# Side-chain swaps in a minibinder against a surface-adhesin protein E-like domain

A loop tyrosine, contacted by both aromatic and basic binder side chains, marked the binding site on the target, a surface-adhesin protein E-like domain-containing protein from Pseudomonadota. The site extended across a β-sheet and its flanking loops.

Target sequence: MLTRKIINLLNLKMGLQMKKIIFITLIFFTINGLAVNWKKVAENETGNYYVDFDSIKKHEGLTYYSDLVDFIEPYDGNFSAVSKYKVDCKKENQTWLNFATYSQPMGKGDVIKESTPNEVIYPQNNTIYFFLIKNICNFRKR

Starting 78-residue minibinder: DEKLRKALEELEKEVRKAEPAVLKGDVEKIMEALAEFAEKYKDNPDLLRFMLRYVLAQYIGGSFAFFIVSRFLKRLYA

Backbone model:
Amino acid sequence: MLTRKIINLLNLKMGLQMKKIIFITLIFFTINGLAVNWKKVAENETGNYYVDFDSIKKHEGLTYYSDLVDFIEPYDGNFSAVSKYKVDCKKENQTWLNFATYSQPMGKGDVIKESTPNEVIYPQNNTIYFFLIKNICNFRKR
Amino acid sequence: DEKLRKALEELEKEVRKAEPAVLKGDVEKIMEALAEFAEKYKDNPDLLRFMLRYVLAQYIGGSFAFFIVSRFLKRLYA
């Protein structure tokens, strides 16, 4: 029996099927991503700051949101970063759940870096995120 | 020592750009604390990266802290 040829054909066929599934999944993910509605909420000398208010969710006393920082000058080819946060509005802190950085402004182009820091951040007085989480916590849908 | 001083000067410039509104007295205090820590732990880049990111993210947010600490370490260890 030519078991090597059969194994090679099975590996090739599974590889092709996996590539098709990945492509279809990426297409659906890209289409869903085009619904993101970034609203500018702040700026400084290093970047413009946006929030996706349509994605804000409140669950069990915590508020979840995404932001985008659009860098005025890129950092090592990173032009923008999208982060997800979990906010404890009573303690006035947020957990930096994950982020992705992008090769173009406004969360566009290729993903360059991804991470799940899971770091608790206590924004200090008079910082952008200090005011931002107050707005997030006071946000009411519709 | 001279590499560390120059790296800290550039870090301070980037911190001041990222949060100019908070910053006169607070940046000086922040940079004094980071300088003492970096001088003590400059031979442990992983610990230094973690602590600098952790402290700076409280003031300038995670995204900028991530990148400016990376640039600081490149300057220090290049």

Initially, binder helix 4 lay against that tyrosine, target Tyr75, while helix 3 met target Glu119, Ile121 and Gln124. All structures and changes in binding described here came from computation, not from experiment.

## 1. Phe67Tyr

With Phe67Tyr in helix 4, the mutant was predicted to bind far better than the starting design. Phenylalanine had touched target Phe71, Tyr75, Asn78 and Thr101. Tyrosine kept the aromatic neighbours, reached target Thr46 and Glu73, and hydrogen-bonded to the Glu73 backbone. The binder also shifted, and its Lys24 and Gly25 formed backbone hydrogen bonds to target Glu45 and Thr46, respectively. A large ring with a polar tip probably suited this junction of aromatic side chains and exposed backbone. The swap was carried forward.

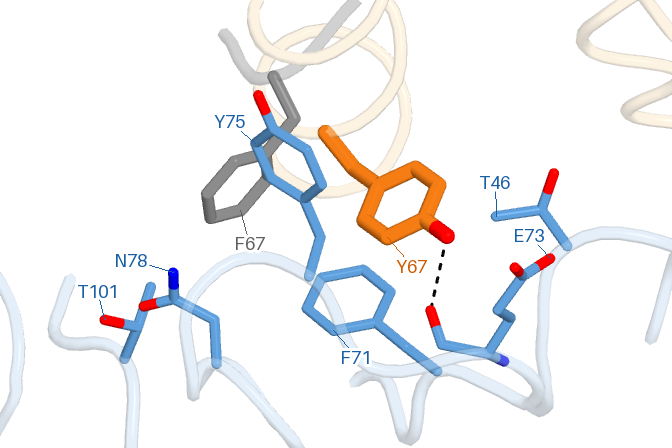
Phe67Tyr, with the old side chain in gray, the new one in orange, and target residues including Thr46, Phe71, Glu73 and Tyr75 in blue. Here and below, any dashes link polar atoms that lie close in one sampled model; the discussion ignores those that don't recur across predictions.

## 2. Tyr59Gln

Tyr59Gln in helix 3 lowered computed binding relative to the best design so far and was not kept. Both side chains rested against target Gln124, but the backbone of neighbouring binder Ile60 lost its hydrogen bond to target Tyr129. A flexible amide may have supported this stretch less well than a broad, rigid ring.

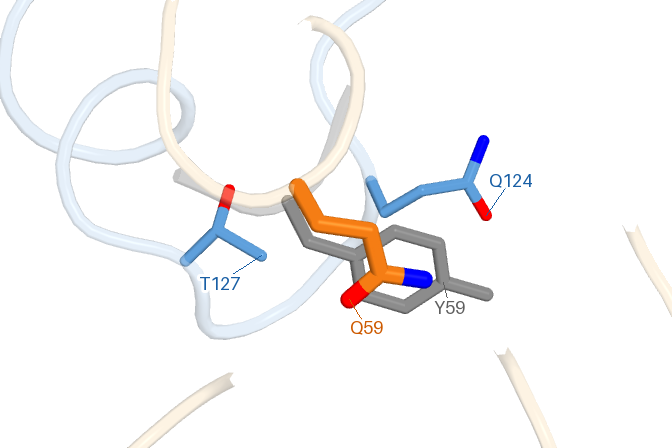
Tyr59Gln beside target Gln124 and Thr127.

## 3. Tyr67His

The Tyr67His mutant was predicted to bind worse, so tyrosine stayed. Histidine preserved the hydrogen bond to the target Glu73 backbone and the contacts with Phe71 and Tyr75, and it touched Pro74, but it no longer reached Thr46. The hydrogen bond alone therefore seemed insufficient, and the smaller ring may have filled the site less completely.

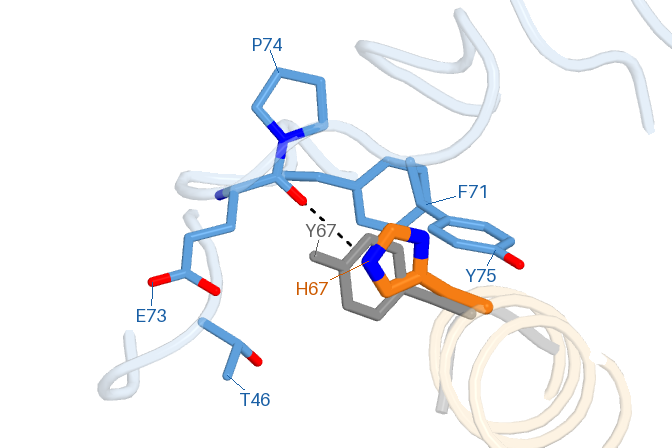
Tyr67His among target Thr46, Phe71, Glu73, Pro74 and Tyr75.

## 4. Phe64Thr

Computed binding went up with Phe64Thr in helix 4. Phenylalanine had lain against target Asn44, Thr46, Gly47 and Val69, whereas threonine retained only Thr46 among these and added a hydrogen bond to target Tyr49. Elsewhere, binder Gln58 regained its starting contacts with target Ile121 and the Tyr122 backbone. A small hydroxyl-bearing residue apparently matched this partly polar spot better than a bulky ring. This mutant, carrying Tyr67 and Thr64, became the best design so far.

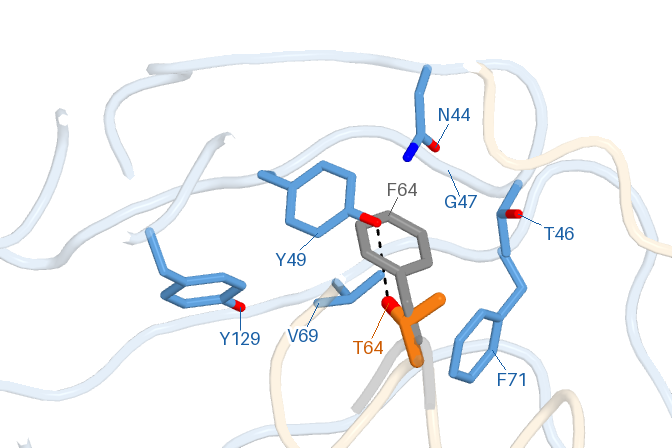
Phe64Thr with target residues including Asn44, Thr46, Tyr49 and Val69.

## 5. Ser63Tyr

Ser63Tyr, also in helix 4, sent computed binding down and was dropped. Serine had touched target Val69 and hydrogen-bonded to Ser83. Tyrosine instead spread across target Phe71, Ala81, Trp96, Phe99 and Thr101, while binder Arg53 parted from Trp96 and binder Gln58 from Ile121. The wider contact probably could not repay the lost hydrogen bond and the disturbance of helix 3.

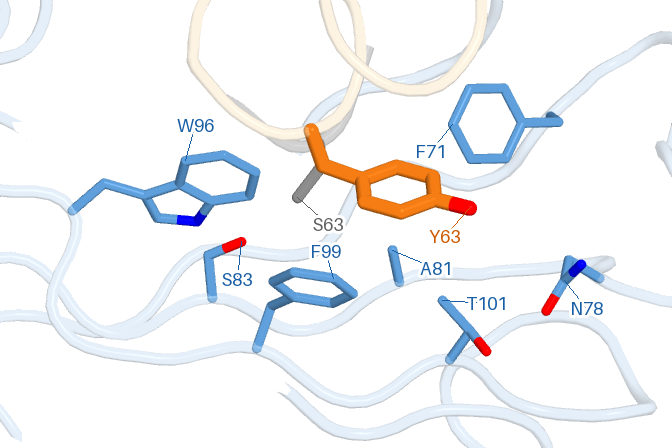
Ser63Tyr with target residues including Phe71, Ser83, Trp96 and Phe99.

## 6. Arg71Val

Arg71Val left computed binding about the same, and arginine was retained. At this helix 4 position, valine maintained the contact with target Tyr75 but gave up the salt bridge to Glu73. That charge pair seemed to contribute little, as is common where water competes for both partners.

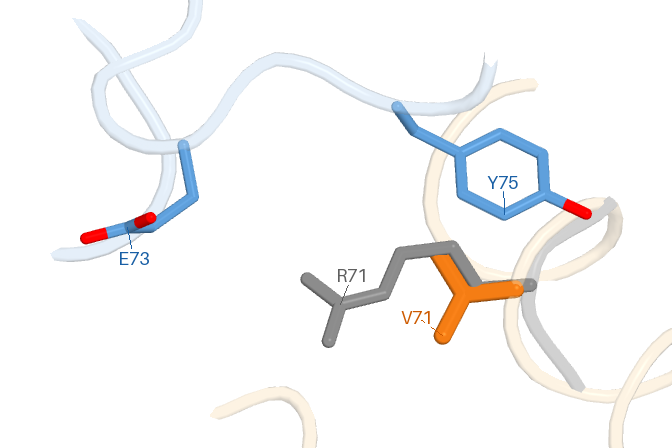
Arg71Val next to target Glu73 and Tyr75.

## 7. Ala57Ser

The Ala57Ser mutant was predicted to bind about as well as the best design so far and did not replace it. Either small side chain sat against target Ile121 from helix 3. The added hydroxyl found no hydrogen-bond partner on the target, consistent with a position that tolerated serine without rewarding it.

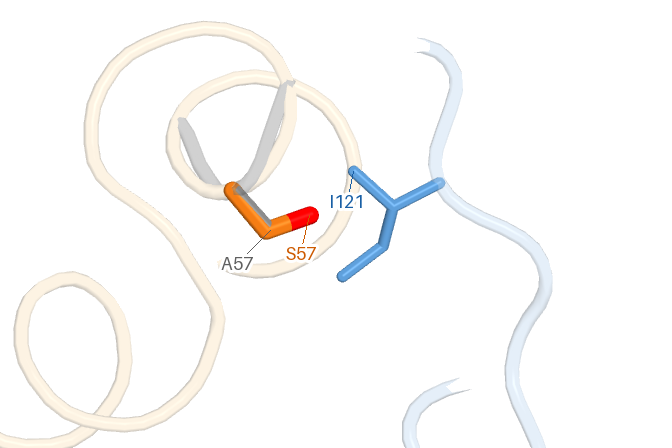
Ala57Ser beside target Ile121.

## 8. Gln58Ser

Computed binding held steady with Gln58Ser in helix 3, which was not adopted. Glutamine had contacted target Ile121 and hydrogen-bonded to the Tyr122 backbone. Serine exchanged these for a contact and a hydrogen bond with target Gln124. The main-chain hydrogen bond to Gln124 persisted with both residues and may have mattered more than side-chain identity.

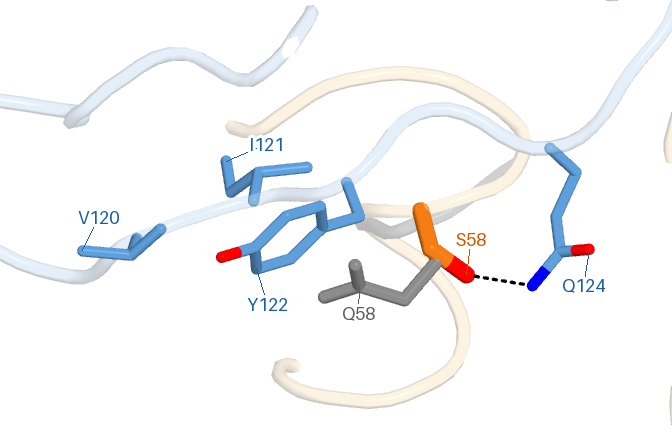
Gln58Ser alongside target Val120, Ile121, Tyr122 and Gln124.

## 9. Phe66Ser

Phe66Ser in helix 4 made no clear difference to predicted binding, and phenylalanine remained. The ring had covered target Phe99, Thr101 and Lys113, while serine reached only Phe99. The contacts did not explain why losing so much hydrophobic surface cost so little.

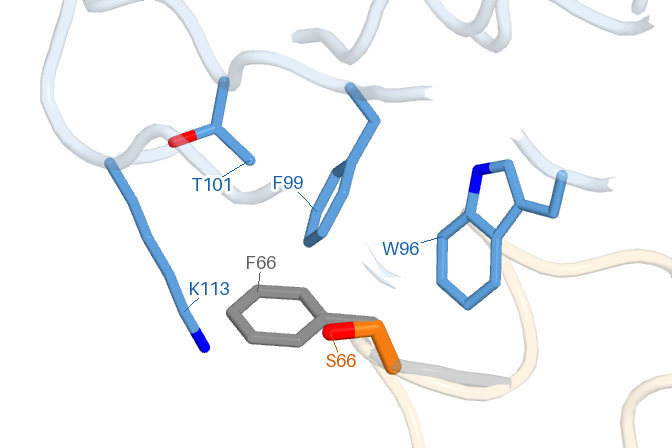
Phe66Ser near target Trp96, Phe99, Thr101 and Lys113.

## 10. Tyr67Arg

The Tyr67Arg mutant was predicted to bind worse and was set aside. Arginine kept the hydrogen bond to the target Glu73 backbone and added a salt bridge to that residue, but lost contact with Thr46 and Tyr75. The backbone hydrogen bonds from binder Lys24 and Gly25 also disappeared. As with histidine, engaging Glu73 apparently could not substitute for the fit of the tyrosine ring.

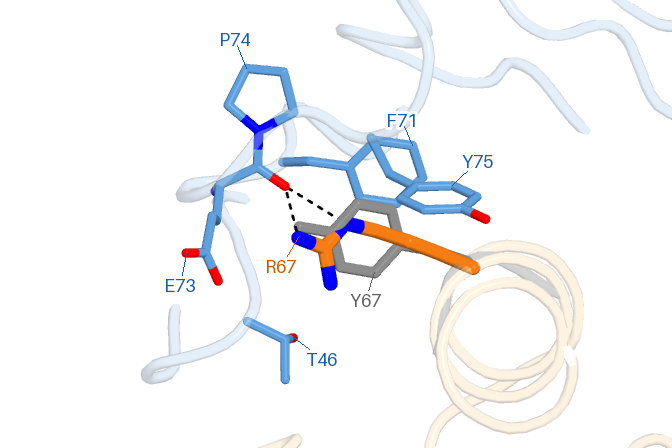
Tyr67Arg among target Thr46, Phe71, Glu73, Pro74 and Tyr75.

## 11. Thr64Ser

After Thr64Ser, computed binding was essentially unchanged, so threonine stayed. Serine, lacking the methyl group, lost the contact with target Thr46 but still hydrogen-bonded to Tyr49. This supported the inference that a small side chain with a hydroxyl was the useful feature here.

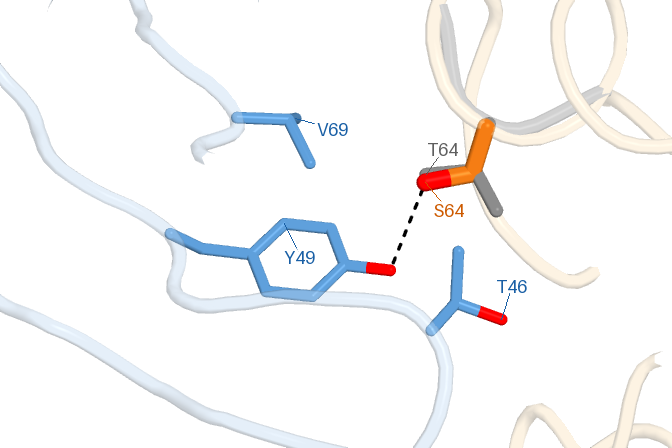
Thr64Ser with target Thr46, Tyr49 and Val69.

## 12. Gly62Pro

Gly62Pro, at the start of helix 4, left predicted binding level and was not carried forward. The glycine backbone had hydrogen-bonded to target Tyr85. Proline lacked that bond but nestled against target Tyr85, Trp96 and Ile121, while binder Ser63 lost its hydrogen bond to target Ser83. New hydrophobic contact may have roughly offset the polar losses.

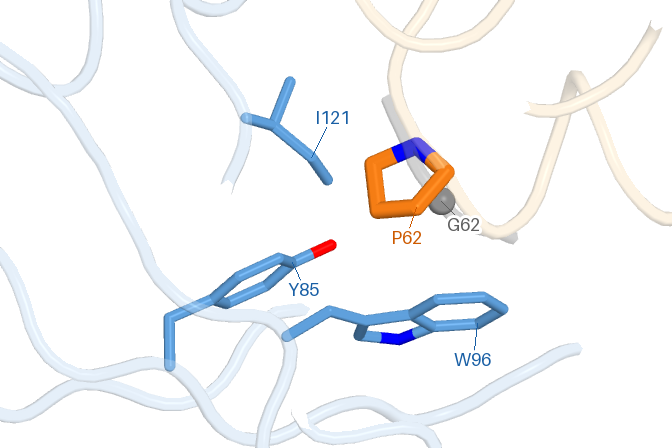
Gly62Pro near target Tyr85, Trp96 and Ile121.

## 13. Gly61Trp

With Gly61Trp, in the loop before helix 4, the mutant was predicted to bind far worse and was rejected. Glycine had only grazed target Tyr85 and Tyr129. Tryptophan met target Asn126 and Thr127 in a shifted binding pose. Binder Ala57 left target Ile121, and binder Gly62 and Ser63 lost their hydrogen bonds to Tyr85 and Ser83. The turn probably had no room for an indole, or needed the backbone flexibility of glycine.

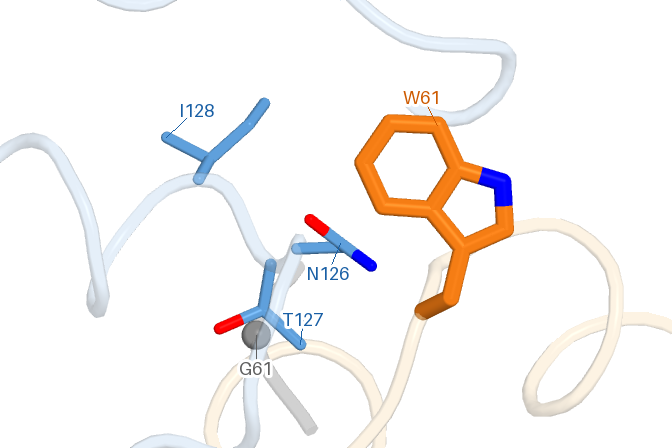
Gly61Trp near target Asn126, Thr127 and Ile128, with the old binder superposed on the new pose.

## 14. Arg53Leu

Arg53Leu in helix 3 had little effect on computed binding and was not retained. Arginine had leaned on target Trp96 and formed a salt bridge with Glu119, whereas leucine made no persistent contact with the target. Like the charge pair at binder position 71, this one appeared dispensable.

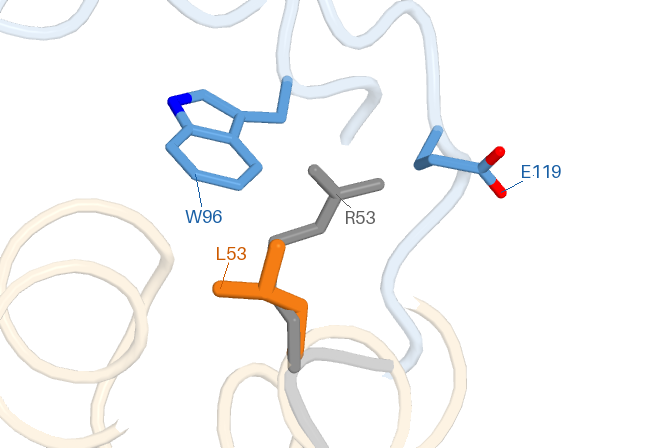
Arg53Leu with target Trp96 and Glu119.

## 15. Gly25Leu

Gly25Leu, in the loop after helix 1, drove computed binding sharply down, and glycine was kept. Leucine touched target Thr46, but the backbone hydrogen bond to that residue was lost, as was the one between binder Lys24 and target Glu45. A side chain here probably prevented the close approach or loop geometry that those bonds required.

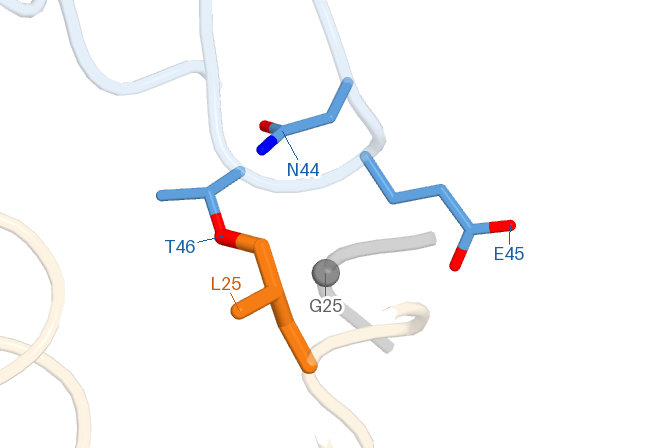
Gly25Leu beside target Asn44, Glu45 and Thr46.

## 16. Leu23Ser

The Leu23Ser mutant was predicted to bind much like the best design so far, which remained in place. Leucine, near the end of helix 1, had rested on target Thr127, while serine merely brushed Asn44. The leucine contact thus seemed peripheral, although a new contact between binder Lys24 and target Glu45 may have compensated.

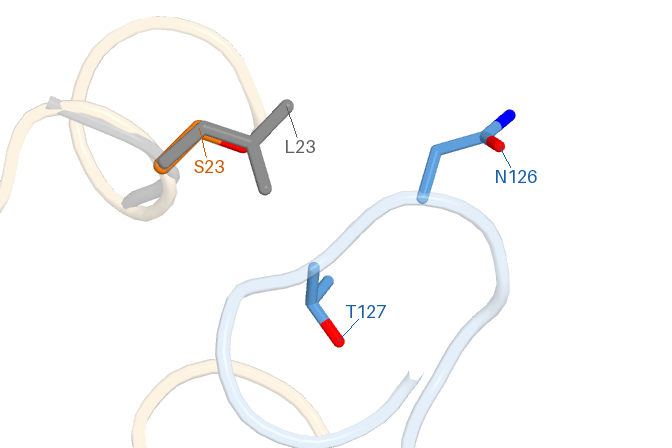
Leu23Ser near target Asn126 and Thr127.

## 17. Gly25His

Computed binding went down with Gly25His, and the swap was discarded. Histidine contacted target Thr46 and hydrogen-bonded to it, but binder Lys24 again lost its main-chain bond to target Glu45. The polar interaction may explain why the penalty was milder than with leucine, though both results pointed to a preference for glycine.

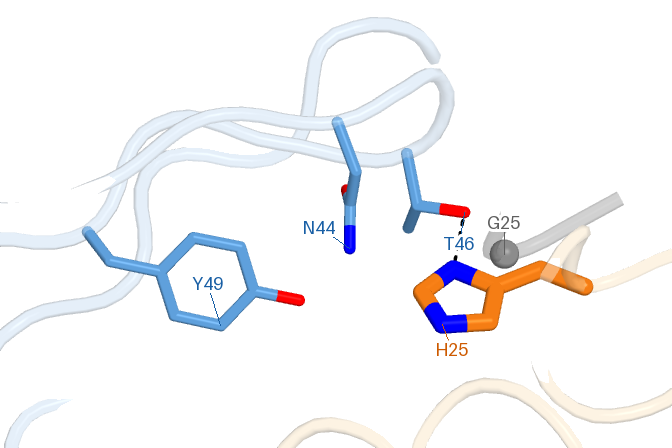
Gly25His with target Asn44, Thr46 and Tyr49.

## The best design and what the target favored

The best design overall combined Phe67Tyr and Phe64Thr. It was predicted to bind far better than the start, with a confidently modelled interface.

Final sequence: DEKLRKALEELEKEVRKAEPAVLKGDVEKIMEALAEFAEKYKDNPDLLRFMLRYVLAQYIGGSTAFYIVSRFLKRLYA

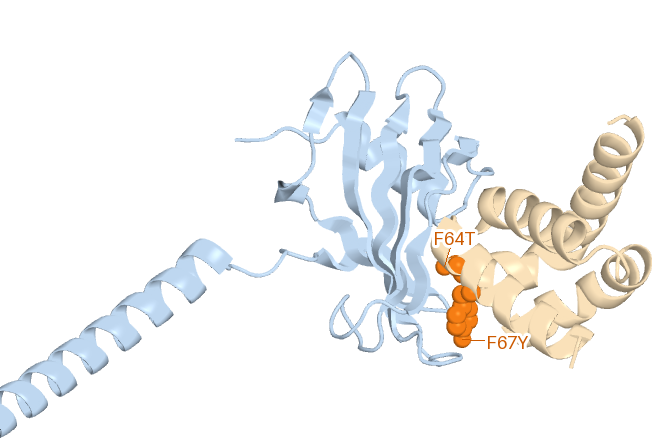
The final complex, with the target in pale blue, the binder in pale orange, and the swapped side chains Thr64 and Tyr67 as orange spheres.

The predictions favored tyrosine at binder position 67, spanning target Thr46, Phe71 and Tyr75 while hydrogen-bonding to the Glu73 backbone. They also favored small hydroxyl residues against the sheet: threonine or serine at 64 for target Tyr49, and serine at 63 for target Ser83. Tyrosine was preferred to glutamine at binder position 59, beside target Gln124, and glycine was preferred in the binder loops at 25 and 61.

Binder positions 23, 53, 57, 58, 62, 66 and 71 each tolerated the one swap tried, even when it removed a salt bridge. The predictions argued against bulky side chains at 25, 61, 63 and 64, and against phenylalanine, histidine or arginine in place of the tyrosine at 67.